# Shaping a minibinder against a SpaA-like prealbumin fold protein

The target is a SpaA-like prealbumin fold domain-containing protein from Bacteroidota: MRKAGFIFLIGLSLASFRTVQLFNTSLTITVRDEVGNTVAGASVKLFETEENYTKETNSIAEGTTDAKGVAKFKKLKPAAYFVLVKKDDKDNAGGGEKIGKLEEGKFNKVTIVIQ

The starting design is a 94-residue minibinder: SEDDEIVYIDIGFEADDPDGPDVKFGLEVTRKNAAIIVDLMKELNEDGDINVRVAEEPPPDFKKSDPDELYKYLKERYGDKADKAIEELKKILQ

Predicted complex (target, then binder):
């Protein structure tokens, strides 16, 4: 009885430690060329699946890199994404197409190289 | 009461410069006051640029901040929109 009561109290204590939080998951993408310069005006698209990425359909977010080579995507699900980056004849094919699972409640930052 | 238990809150603001660090403030508050802080930050969080994490134990990188620096930062970042939040925070922070 005492061991069961002790376990019960510990379980209640753990459950009662849940608190209200505010979580926003964002992704900031910096685009660079193969020599390390930032690339402004690059098209950046996010896809939830490899199929959507390959077909270039049903992107969940799209943006263009600013003067510092940065595109920012806010209020994302904490999931993995596929990213398509294009500028002129350069793209990110063969490197950095898949972004791993974003960390929930974090301002995620990724650099993508095009060539 | 669980409302009176001390918790550790981290309030994070997304950096304007992607090469710069995000801005973070750590506070030790009662669980009741942590909930109030979260609600106040939700009111300022129109652009999804504020994260608030509450923990029962201090995280390894937890650093207690001066509340006056938080008030100054909120005013600099949000201008007059932060006035109500700053007023309410001053009532509950030491």
């Amino acid at each position: 009885m005492r061991k069961a009561g002790f376990i019960f109290l510990i379980g209640l204590s753990l459950a009662s430690f849940r608190t209200v939080q505010l979580f926003n998951t964002s992704l900031t993408i910096t685009v660079r060329d193969e020599v390390g310069n930032t690339v402004a005006g690059a098209s950046v698209k996010l896809f939830e699946t490899e199929e959507n990425y390959t077909k270039e359909t049903n992107s969940i977010a799209e943006g263009t890199t600013d003067a510092k080579g940065v595109a920012k995507f806010k209020k994302l699900k904490p999931a993995a994404y596929f990213v398509l980056v294009k500028k002129d004849d350069k793209d990110n094919a063969g490197g950095g197409e898949k972004i791993g699972k974003l960390e929930e409640g974090k301002f995620n930052k990724v650099t993508i190289v095009i060539q | 009461s669980e409302d009176d238990e001390i918790v550790y809150i981290d309030i994070g603001f997304e950096a304007d410069d992607p090469d710069g660090p995000d801005v973070k403030f750590g506070l030790e508050v009662t669980r009741k006051n942590a909930a109030i802080i979260v609600d106040l930050m939700k009111e300022l969080n129109e652009d999804g640029d504020i994260n608030v994490r509450v923990a029962e134990e201090p995280p390894p990188d937890f650093k207690k901040s001066d509340p006056d620096e938080l008030y100054k930062y909120l005013k600099e970042r949000y201008g007059d929109k932060a006035d109500k939040a700053i007023e309410e925070l001053k009532k509950i922070l030491q």

The binder's third strand runs along the target loop from Q21 to N24, making backbone hydrogen bonds, while its first helix covers target V20 and L22. Binder loops reach the neighboring target strands, which present F107 and the lysines K72, K74 and K109.

Nothing here is measured: all structures and effects on binding are a model's predictions. Each trial makes substitutions in the parent sequence, the best binder so far.

## The third strand and nearby loops

Trial 1 makes V38I+V52I+V54H. Binder V38 rests on target V20 and Q21, V52 pairs its backbone with target L22, and V54 touches target T19 and hydrogen-bonds to Q21. The predicted effect on binding is detrimental. The variant cannot be placed reliably on the target. Larger side chains may crowd this snug region, but no single substitution can be blamed.

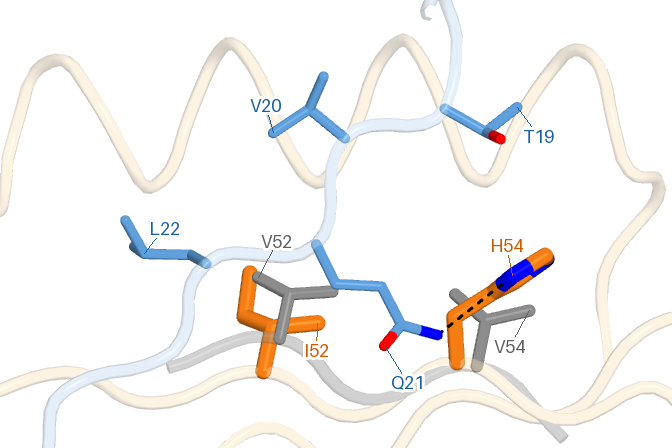
Binder V54H and V52I beside target T19 to L22, with old side chains gray, new ones orange and target residues blue. In every panel, a dashed line is a polar contact in that particular model; some don't hold up in repeat predictions, and the text doesn't count them.

Trial 2 makes G12L+R31L+V54Q. Binder G12 grazes target F107, while R31 and V54 lie against target T19. With these substitutions, the parent sequence is expected to be roughly matched as a binder, and it is retained. Binder Q54 still touches target T19 and hydrogen-bonds to the V20 backbone, binder A35 gains contact with target V20, and both leucines make only glancing contacts. Gains and losses may cancel.

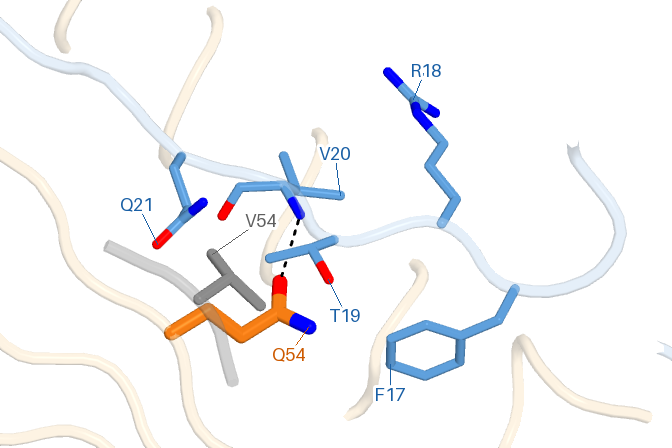
Binder V54Q with target F17 to Q21.

Trial 3 makes G48E, at a loop glycine that brushes target N24, K75 and F107. After this substitution, the binder is predicted to bind tighter, and G48E is carried forward. Binder E48 lies against target K74 and K75, with a backbone hydrogen bond to the first and a salt bridge to the second. Pairing an acid with this basic patch probably outweighs the hydrogen bonds lost at binder N51 and R53.

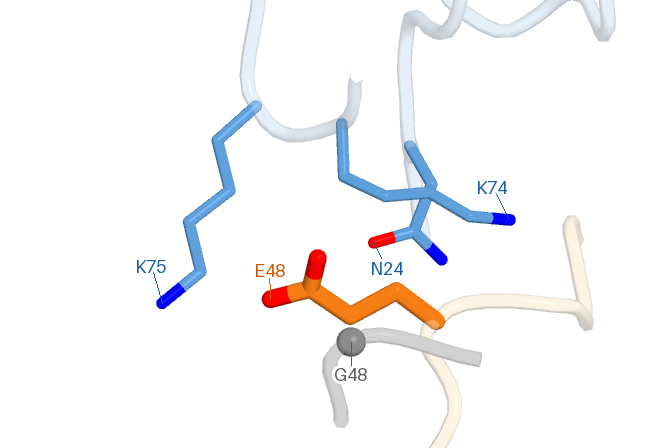
Binder G48E with target N24, K74 and K75.

Trial 4 makes P18K, at a proline in light contact with target T28, T30, V70 and K109. Were the binder to take it on, the computed result would be a loss of binding. The lysine settles on target T30 and V70 but approaches R32, suggesting charge repulsion. Binder E14 and E48 also lose polar contacts with target K74.

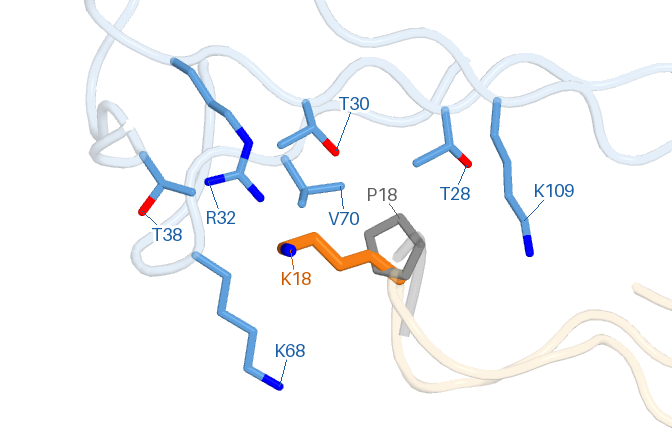
Binder P18K with target T28, T30, R32, V70 and K109.

Trial 5 makes N51F. The asparagine nestles among target F23, N24, G105 and F107, hydrogen-bonding to the backbones of N24 and G105. The change greatly decreases the binder's predicted affinity. Phenylalanine touches target G105, K106 and F107, but its ring cannot supply those bonds, and binder V38 and N45 lose contacts too. The small amide appears to tie two target loops to the binder.

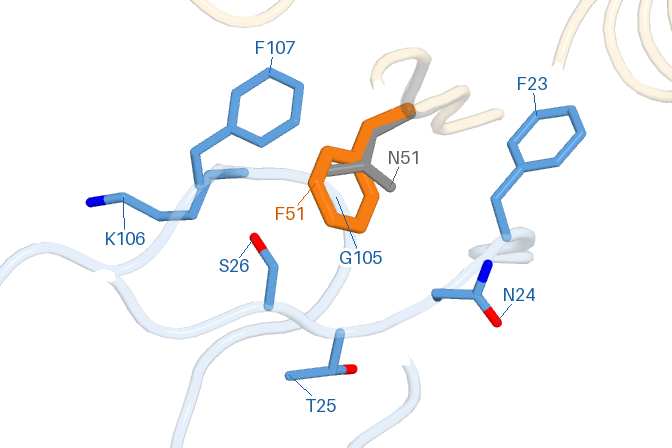
Binder N51F with target N24, G105, K106 and F107, the old binder superimposed on the new pose.

Trial 6 makes D49E, at an aspartate on the fringe of target K74 and F107. Adding it should, according to the model, make binding weaker. The glutamate keeps the charge and only a faint contact with target F107; so small a difference does not explain the loss.

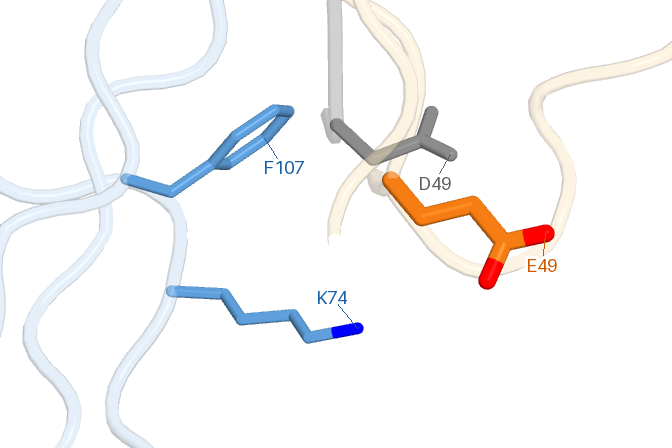
Binder D49E with target K74 and F107.

## The first strand, the helix and the flanking loops

Trial 7 makes F13H, at a first-strand residue that only skims target F107. The computed effect on binding is strongly detrimental. Histidine skims the same residue, while binder N45 loses its hydrogen bond to target N24 and binder V54 gains contact with target Q21. These shifts hardly account for the large loss; the phenylalanine may instead support the binder's own fold.

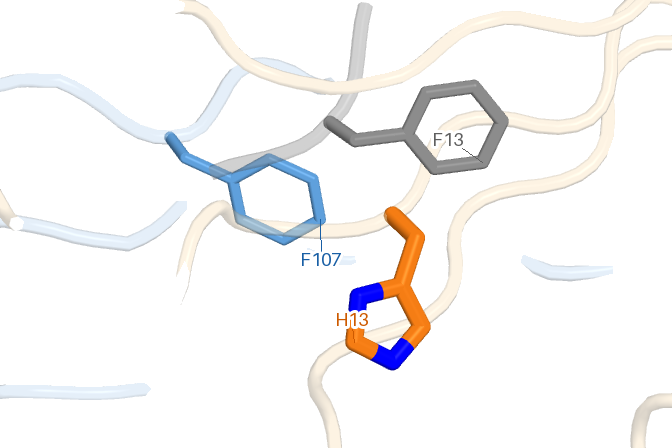
Binder F13H with target F107.

Trial 8 makes A15R+P18V+E48K. Binder A15 brushes target K72 and K109, P18 lightly touches the patch around target V70, and E48 forms its salt bridge with target K75. If these go ahead, the parent sequence is predicted to remain the better binder. The backbone of binder R15 hydrogen-bonds to target K72, V18 rests on target T28 and V70, and K48 meets target N24 and K75 without a salt bridge. Charge reversal is a plausible cause, though it is not isolated.

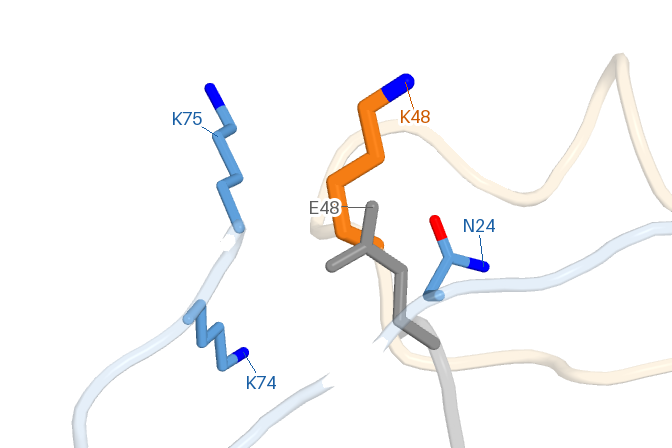
Binder E48K with target N24, K74 and K75.

Trial 9 makes V38A, where the helix meets target V20. Afterward, the modelled binder likely binds more loosely. Alanine still reaches target V20 but presumably buries less nonpolar surface. Among other shifts, binder N51 loses contact with target F23, and binder K24 approaches the like-charged target K106.

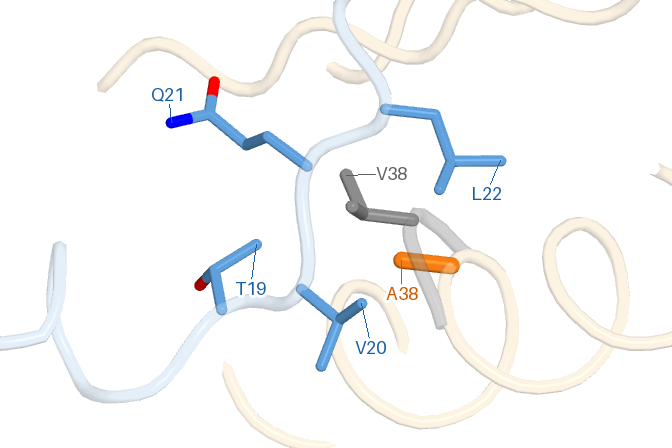
Binder V38A with target T19 to L22.

Trial 10 makes D22V. The aspartate lies against target F107 and forms a salt bridge with K109. Were the binder to adopt valine, the predicted result would be a large loss of binding. Contact with target F107 survives, but the salt bridge disappears, as does another between binder D19 and target R32. The acid probably holds this loop against the basic surface.

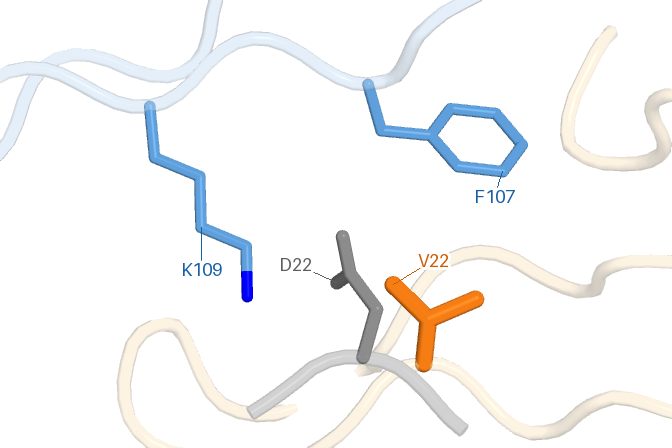
Binder D22V with target F107 and K109.

Trial 11 makes A15I, at the alanine bordering target K72 and K109. The change decreases the binder's computed affinity. Isoleucine leans on target K109, and binder E14, D16 and P18 gain contacts with target S26, K72 and T30, respectively. These gains leave the outcome unexplained, and show that added contacts need not improve a design.

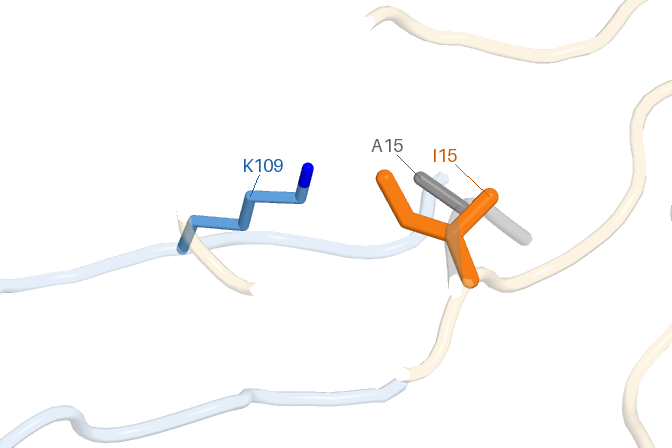
Binder A15I with target K109.

Trial 12 makes D3Y, near the binder's amino terminus, where the aspartate has no lasting contact with the target. Adding it is expected to make binding little different, and the parent sequence stays. Tyrosine finds no stable partner either, so the position probably lies outside the working interface.

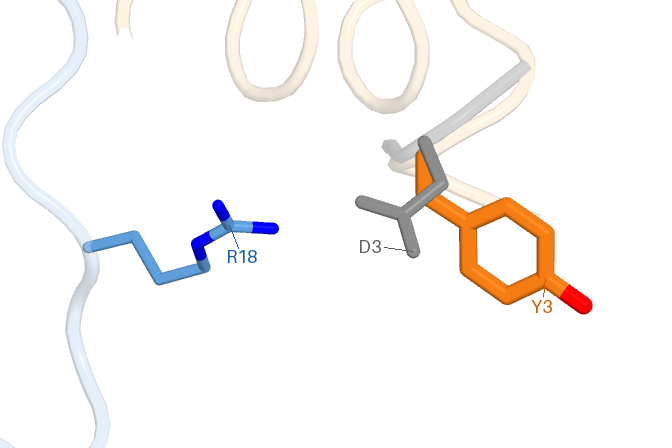
Binder D3Y with target R18.

Trial 13 makes G12E, at the glycine grazing target F107. Its predicted effect on binding is favorable, and it joins G48E in the parent sequence. Glutamate now rests against target F107, and binder N51 regains a hydrogen bond to target N24. Since leucine here only grazed the ring in trial 2, bulk alone seems insufficient; glutamate's reach and charge may suit this lysine-rich neighborhood.

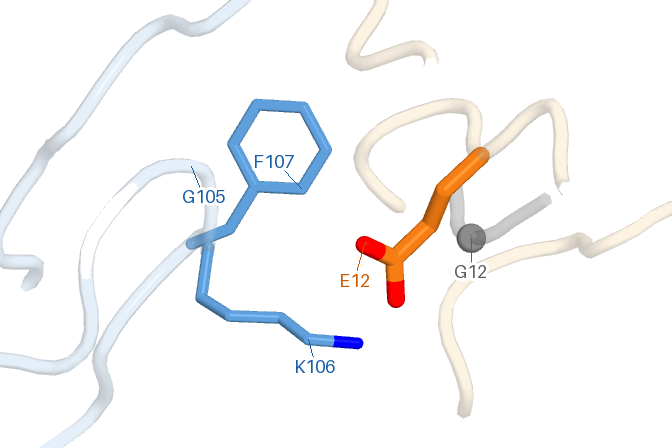
Binder G12E with target G105, K106 and F107.

## Around target L22 and N24

Trial 14 makes N45S. The asparagine sits on target L22 and hydrogen-bonds to N24. With serine in its place, the variant is predicted to roughly match the parent sequence, which is kept. Serine makes no persistent target contact, but the surroundings adjust: binder D47 replaces E48 in hydrogen-bonding to target K74, and binder D22 gains contact with target F107. The asparagine's contacts therefore seem dispensable.

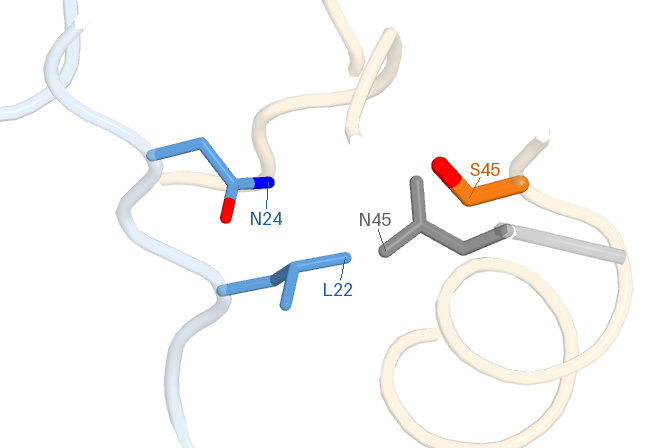
Binder N45S with target L22 and N24.

Trial 15 makes D10L+N45D+E56K. Of the old residues, only N45 consistently touches the target, at L22 and N24. After these substitutions, the binder is predicted to bind tighter, and all three are carried forward. Binder D45 preserves the asparagine's contacts, K56 reaches target F17, and L10 remains without a regular partner. Lysine's long aliphatic chain against the ring may help, but the credit cannot be apportioned.

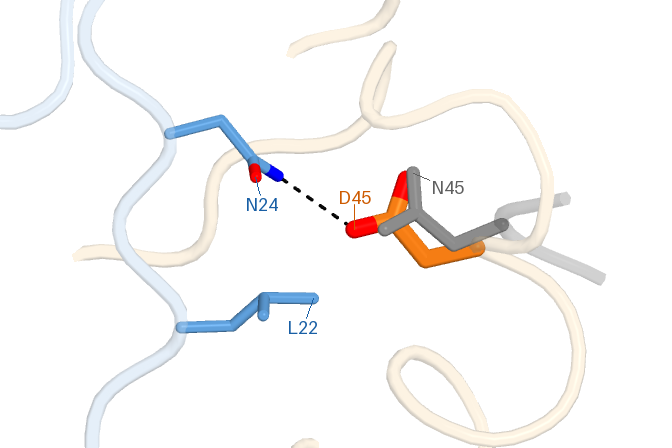
Binder N45D with target L22 and N24.

Trial 16 makes D22L+D45L+V54Y. Binder D22 pairs with target K109, D45 engages target L22 and N24, and V54 lies on target V20 and Q21. Were the binder to take these on, the modelled result would be a severe loss of binding. No reliable bound arrangement emerges. Removing the acid at binder position 22 is a likely contributor, given trial 10, although the other substitutions may also matter.

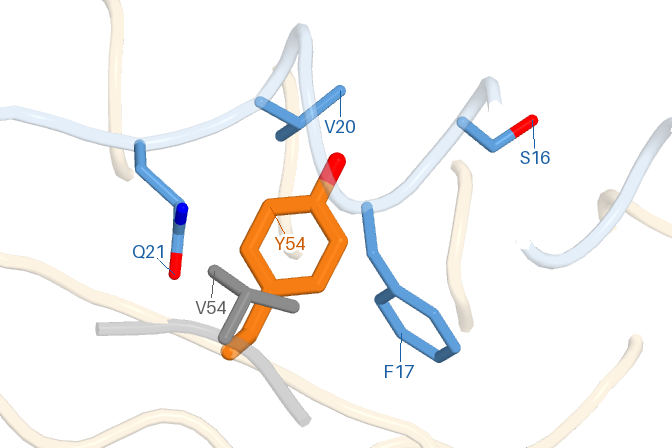
Binder V54Y with target S16, F17, V20 and Q21, the variant superimposed on the parent's pose.

## The interface as a whole

The best design carries D10L+G12E+N45D+G48E+E56K and is predicted to bind far better than the starting design.

Its sequence is: SEDDEIVYILIEFEADDPDGPDVKFGLEVTRKNAAIIVDLMKELDEDEDINVRVAKEPPPDFKKSDPDELYKYLKERYGDKADKAIEELKKILQ

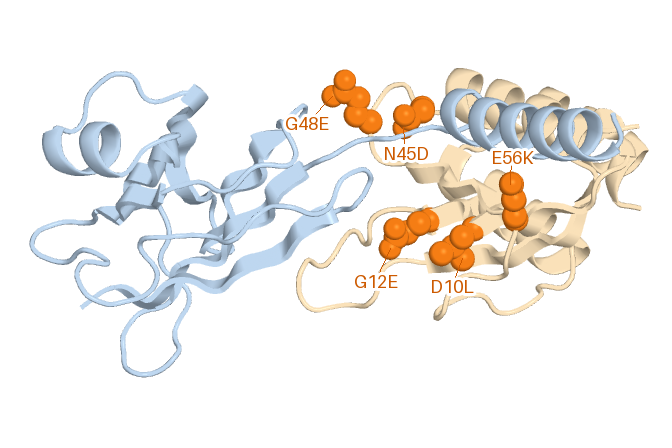
The final complex, with the target pale blue, the binder pale orange and side chains that differ from the start as orange spheres.

The predictions favor a binder that meets the target's basic surface with acids. Aspartate at binder position 22 pairs with target K109, glutamate at 48 pairs with target K75, and glutamate at 12 rests on target F107; each is supported by a single substitution. Binder E14 and D19 add salt bridges to target K72 and R32, though neither is varied.

Along the target loop from V20 to N24, the predictions favor keeping the backbone hydrogen bonds of binder residues 50 to 54, asparagine at 51 to bridge target N24 and G105, and valine at 38 over target V20. Binder F13 is also worth keeping despite its marginal contact. Binder position 45 accepts small polar residues, and L10, D45 and K56 are supported only as a group.

The predictions argue against nonpolar replacements at binder positions 22 and 51, lysine at 18 near target R32, and probably lysine at 48 beside target K75. They also favor leaving binder A15 and D49 as they are over enlarging them.